UPF0102 protein SALB1_2314 comes from Gammaproteobacteria, and the sequence used here as the target may represent a single domain of it. The binding site spanned a strand near the C-terminus and a neighbouring surface of helices and loops.

Target sequence: MVVGRLSRLTVGRDAETRVDRAARRHGWKRVARNYTVRGGELDLVYRTADLLVVVEVRYRSRDDYGGAVASVTPRKQRRIVLATRHLLAAHPEYADLAVRFDVVGVDDSDDFNWIENAFHAE

Starting minibinder, 85 residues: MSRNGRNKFYSVDEIEKEIEKIKKGESKLSNEEKIEIVGLYIGILKARIAYLEEIVEDPGSELYKLLIKYRKDLKELEKILKKLQ

All structures and effects on binding were computed rather than measured. Initially, binder residues 8 to 10 paired their backbone with target F112, W114 and E116, while the binder's second helix lay against target Y65, V69, A70, P74 and I115. Each round mutated the baseline, the best design up to that point.

## Round 1: position 40

L40→I, in the second helix, was predicted to favor complex formation and was kept. Like leucine, isoleucine rested against target Y65 and I115, and binder I35 now reached Y65 as well. Branching closer to the backbone may have fitted this hydrophobic patch better at the same side-chain volume.

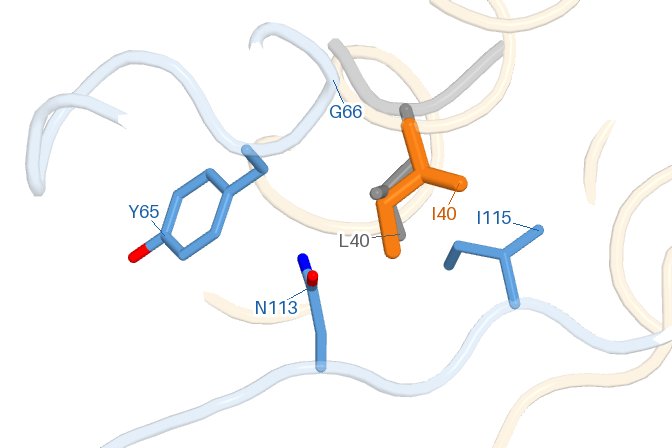
L40→I, with the old side chain in gray, the new one in orange, and target Y65, G66, N113 and I115 in blue. These views use one predicted model apiece and draw its polar contacts as dashes; the discussion ignores those that don't recur across predictions.

## Round 2: position 51

For predicted binding, Y51→N in the second helix was beneficial, and it joined the baseline. Tyrosine had leaned on target P74 and E122, whereas asparagine hydrogen-bonded to target Q77, whose amide plausibly suited a small polar partner. Elsewhere, binder I40 gained contact with target N113, and binder I44 loosened against target V69.

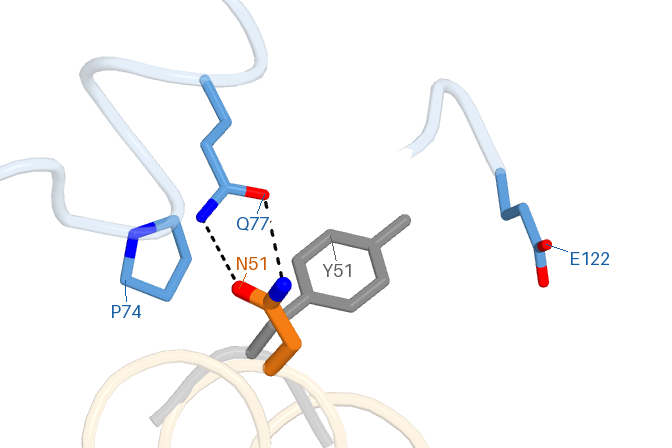
Y51→N with target P74, Q77 and E122.

## Round 3: positions 6, 44 and 51

With R6→Y, I44→L and N51→S, modelled binding weakened sharply, and the baseline stood. In the N-terminal loop, tyrosine could not reproduce the arginine's salt bridge to target D111. In the second helix, L44 met target V69 and A118, and S51 still bonded to target Q77, but binder I40 lost target N113. The missing charge pair was a plausible cause, though it was not tested alone.

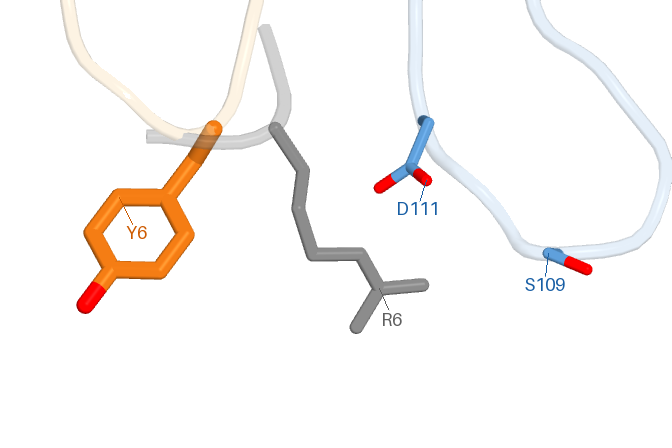
R6→Y with target S109 and D111.

## Round 4: position 39

Our model estimated that G39→R greatly diminished binding, and it was discarded. This second-helix glycine had formed a backbone hydrogen bond with target G66, and the variant could not be placed reliably on the target. Such a close approach of two backbones probably left no room for arginine.

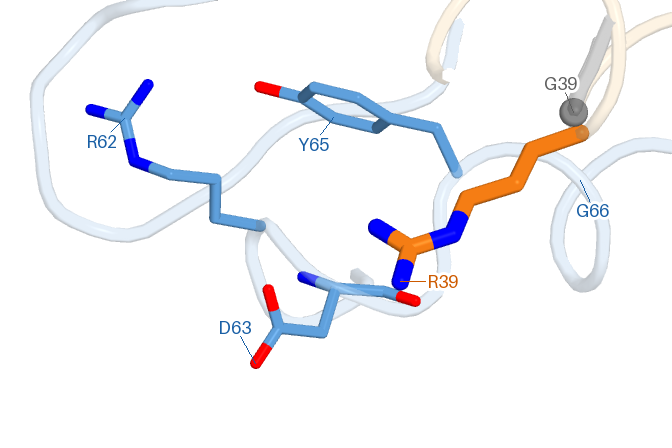
G39→R with target R62, D63, Y65 and G66.

## Round 5: positions 15 and 47

I15→Y and A47→W were predicted to strongly disfavor complex formation and were dropped. I15, in the first helix, had only grazed target I115, as A47 in the second had grazed target V69. No dependable complex emerged, suggesting that at least one of these light contacts offered too little space for an aromatic ring.

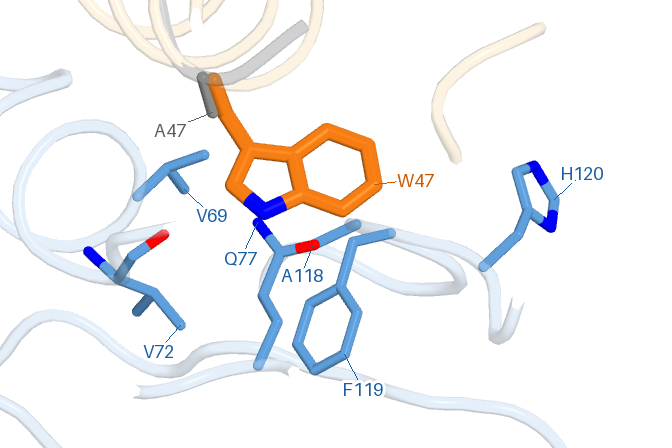
A47→W, laid onto the earlier design's pose, with target V69, V72, Q77 and F119.

## Round 6: positions 6, 47 and 50

For computed binding, R6→W, A47→G and A50→I were highly detrimental, and none was kept. They removed the charge that paired with target D111, stripped a methyl group beside target V69 and enlarged the side chain against target P74. Glycine can also destabilize a helix, but the variant's placement was too uncertain to distinguish these explanations.

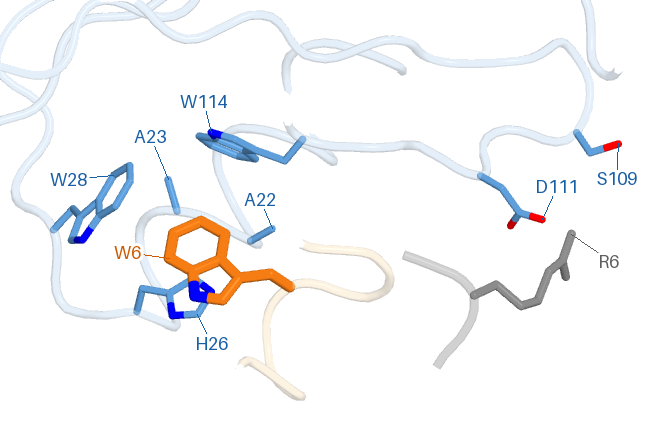
R6→W, laid onto the earlier design's pose, with target H26, W28, D111 and W114.

## Round 7: positions 10, 36 and 40

With Y10→W, E36→M and I40→M, predicted binding improved, and all three were carried forward. In the binder's strand, W10 kept the backbone bonds to target W114 and E116, but not tyrosine's packing against target N113 and I115. M36 still met target Y65, and M40 retained target Y65, N113 and I115.

Binder I15 and I44 also settled against target I115, while binder K8 lost its backbone bond to target F112. Flexible, nonpolar methionines may have suited the Y65 ring, although no single mutation could be credited.

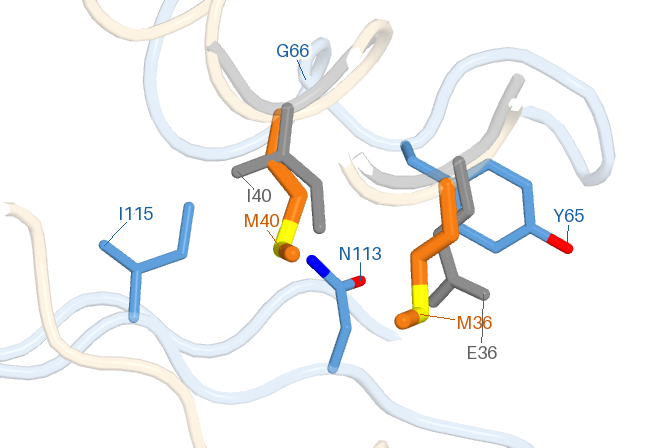
I40→M and E36→M with target Y65, G66, N113 and I115.

## Round 8: position 44

I44→S greatly diminished binding in the model and was rejected. Isoleucine had packed from the second helix against target I115, whereas serine only brushed target V69. A short polar side chain probably left this hydrophobic surface poorly covered.

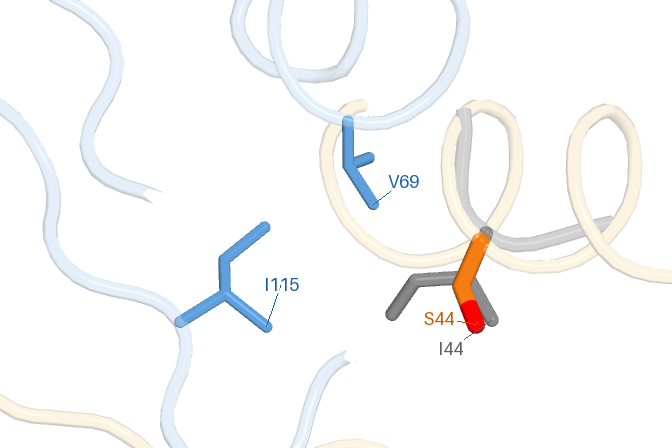
I44→S with target V69 and I115.

## Round 9: position 43

G43→N was expected to disfavor complex formation heavily, so glycine stayed. It had faced target G66, V69 and A70 from the second helix, touching them lightly, and asparagine yielded no trustworthy arrangement. The absence of a side chain presumably let the helix lie close to the target.

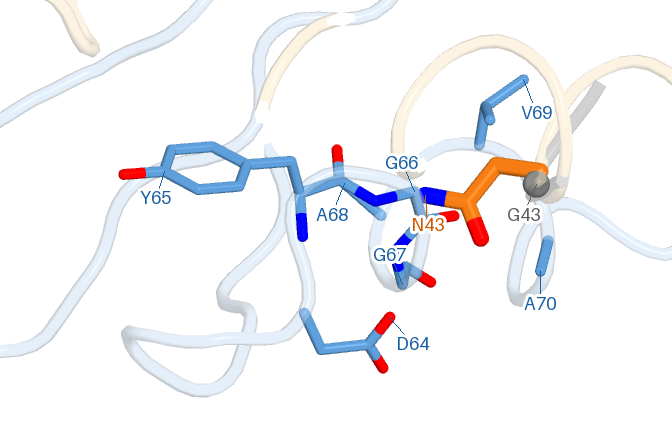
G43→N, laid onto the earlier design's pose, with target residues D64 to A70.

## Round 10: positions 15, 44 and 51

For modelled binding, I15→Q, I44→T and N51→D were very damaging, and the baseline was unchanged. Both isoleucines had covered target I115, and N51 had bonded to target Q77. The new contacts could not be established, but added polarity around I115 would be consistent with the loss in round 8.

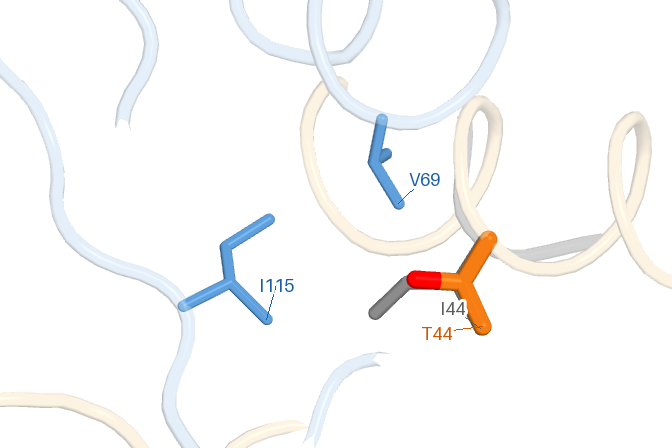
I44→T, laid onto the earlier design's pose, with target V69 and I115.

## Round 11: positions 9 and 10

With F9→I and W10→R, predicted binding fell steeply, and both were discarded. F9 had lain against target H26 and W114, while W10 paired with the backbone of target W114 and E116. The variant found no well-defined position. Arginine can make the same backbone bonds, so the loss of one or both aromatic side chains probably mattered.

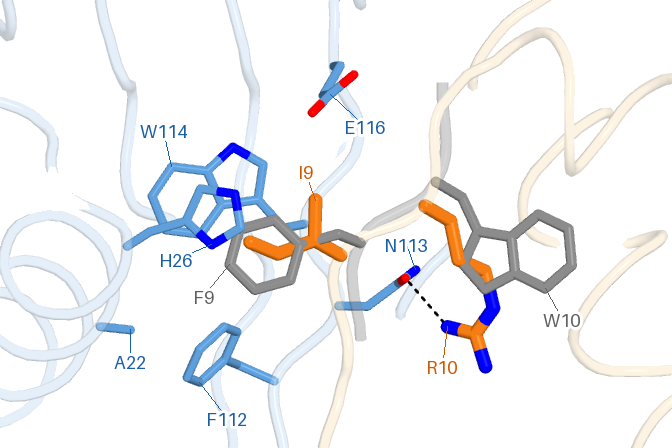
F9→I and W10→R with target A22, H26, W114 and E116.

## Round 12: position 35

Our model estimated that I35→V left binding about the same, and the baseline kept isoleucine. Both side chains reached target Y65 from the second helix, so the extra carbon of isoleucine appeared to contribute little.

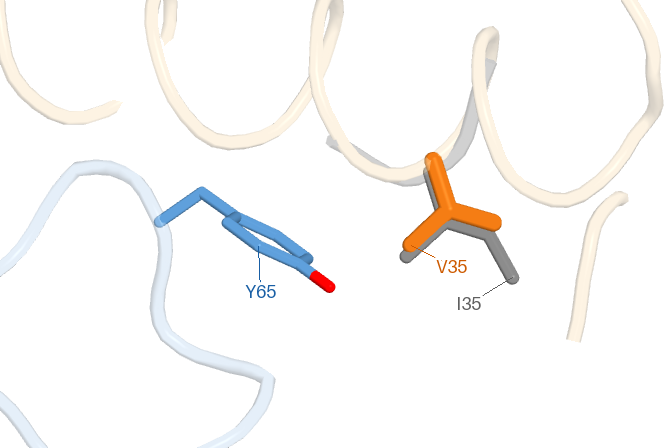
I35→V with target Y65.

## Round 13: positions 39, 43 and 54

G39→I, G43→S and E54→D were computed to strongly disfavor complex formation and were not adopted. The glycines had sat beside target G66, while E54, further along the helix, touched target P74 and formed a salt bridge with target R78. No reliable complex resulted. Crowding at the glycines would fit rounds 4 and 9, though aspartate's shorter reach may have contributed.

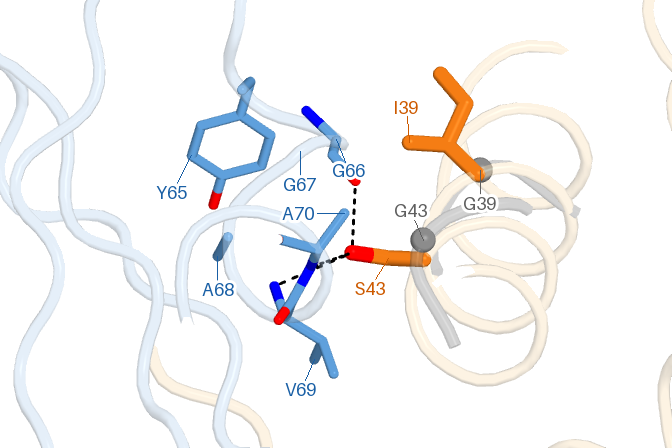
G43→S and G39→I with target residues Y65 to A70.

## Round 14: positions 10, 39 and 43

For predicted binding, W10→H, G39→Q and G43→T were severely detrimental, and all were dropped. Histidine shrank the ring on the residue paired with target W114 and E116, while the others added bulk near target G66. The binding geometry was unresolved, and the loss of both glycines masked any effect of histidine.

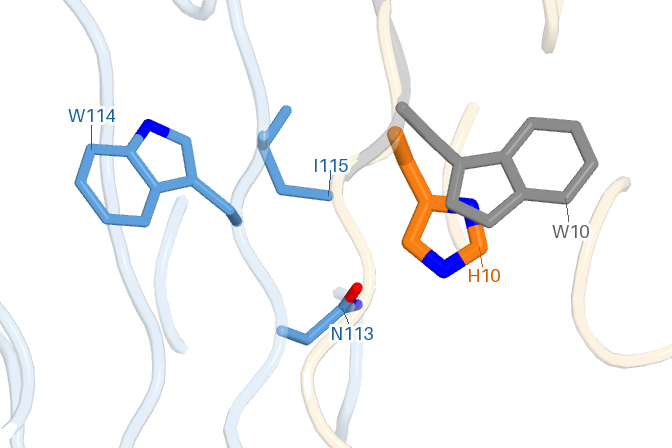
W10→H with target N113, W114 and I115.

## Round 15: positions 11, 12 and 85

With S11→N, V12→K and Q85→N, computed binding weakened greatly, and the baseline stood. N11, in the strand, met target E116 more fully than serine had, and K12, in the first helix, preserved valine's backbone bond to it. The binder's terminal residue lost a faint contact with target D63, and binder I15 no longer packed against target I115. These modest changes did not readily explain so large a drop.

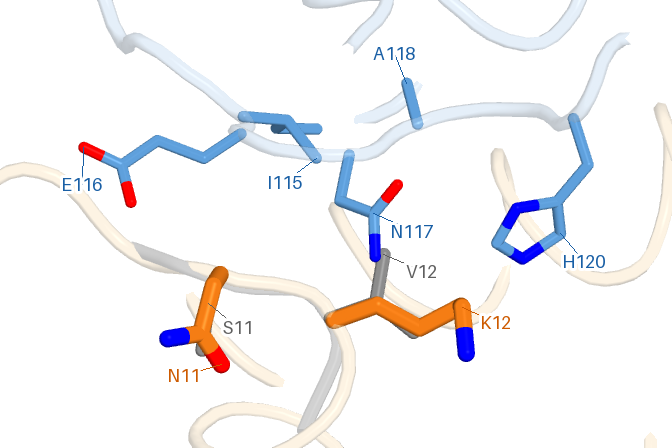
V12→K and S11→N with target I115, E116, N117, A118 and H120.

## Round 16: positions 15 and 40

The model indicated that I15→M and M40→Y sharply diminished binding, and neither was retained. M15 still touched target I115, and Y40 kept target Y65, N113 and I115 while adding a hydrogen bond to N113. The contacts thus did not account for the result, although a rigid ring may have strained the fit.

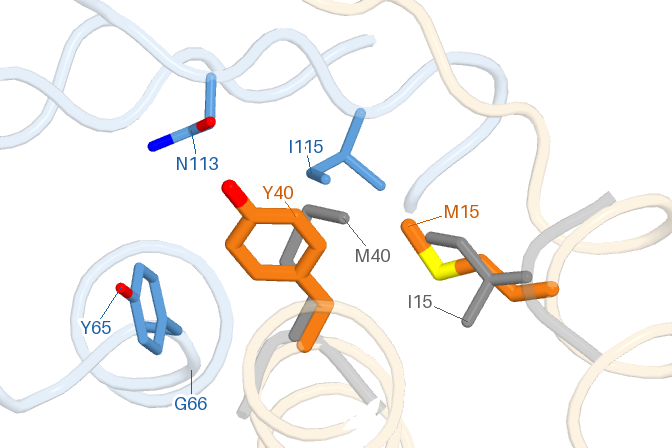
M40→Y and I15→M with target Y65, G66, N113 and I115.

## Round 17: positions 9, 36 and 39

F9→W, M36→E and G39→K were predicted to make complex formation far less favorable and were set aside. They enlarged the ring that had met target H26 and W114, restored a charge beside target Y65 and put a long side chain near target G66. No credible placement was obtained. By analogy with round 4, lysine alone might have sufficed.

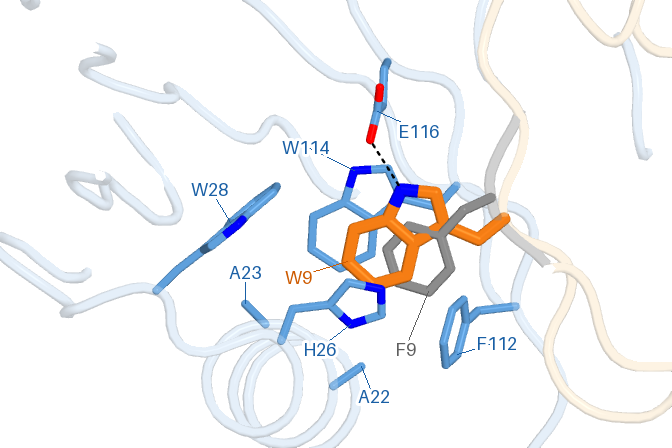
F9→W with target A22, H26, W28, F112 and W114.

## Round 18: positions 63 and 80

For modelled binding, L63→E and I80→E were beneficial, and both were kept. These third-helix positions made no persistent contact with the target before or after mutation, so direct contacts offered no explanation. An indirect effect through the binder's fold or overall charge was possible.

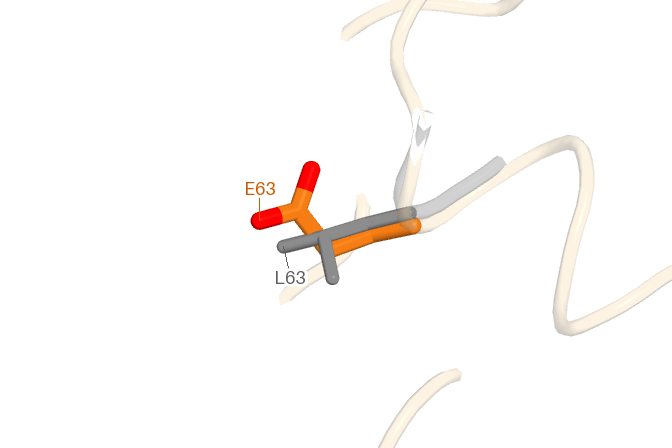
L63→E, with no target residue close enough to be drawn.

## The resulting design and the target's preferences

The best design came from round 18, and its predicted binding was far better than that of the start, with a confidently modelled interface. It differed from the start by Y10→W, E36→M, L40→M, Y51→N, L63→E and I80→E.

Final sequence: MSRNGRNKFWSVDEIEKEIEKIKKGESKLSNEEKIMIVGMYIGILKARIANLEEIVEDPGSEEYKLLIKYRKDLKELEKELKKLQ

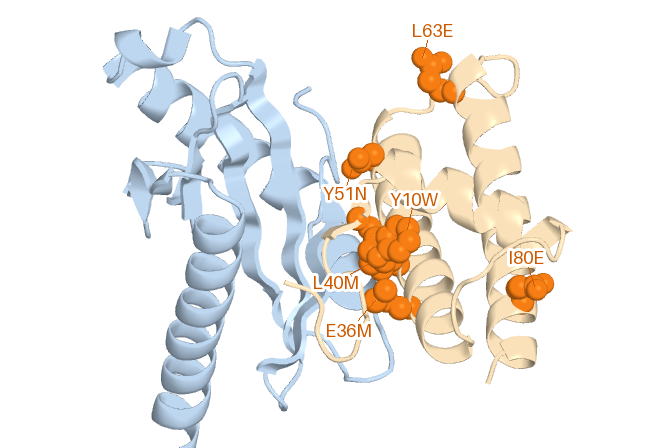
The final complex, with the target in pale blue, the binder in pale orange, and side chains that differ from the start as orange spheres.

The predictions favored a binder that paired its backbone at positions 8, 10 and 12 with target W114 and E116, with aromatic residues at 9 and 10 and a basic residue near target D111 (initially R6, finally K8). They also favored aliphatic or methionine side chains over target Y65 and I115: isoleucine at binder positions 15 and 44, isoleucine or valine at 35, and methionine at 36 and 40. Further along the helix, asparagine at 51 suited target Q77, while binder K46, A50 and E54 met target A70, P74 and R78, respectively. Several of these preferences, like that for the distant glutamates at 63 and 80, rested on combined mutations.

The clearest changes to avoid were adding a side chain at binder G39 or G43 and making position 44 small and polar. Variants with aromatic rings at 15, 40 or 47 also fared poorly, though none was tested alone. Overall, the predictions favored a paired strand beside a close-lying helix, with glycines where the backbones approached and nonpolar side chains around them.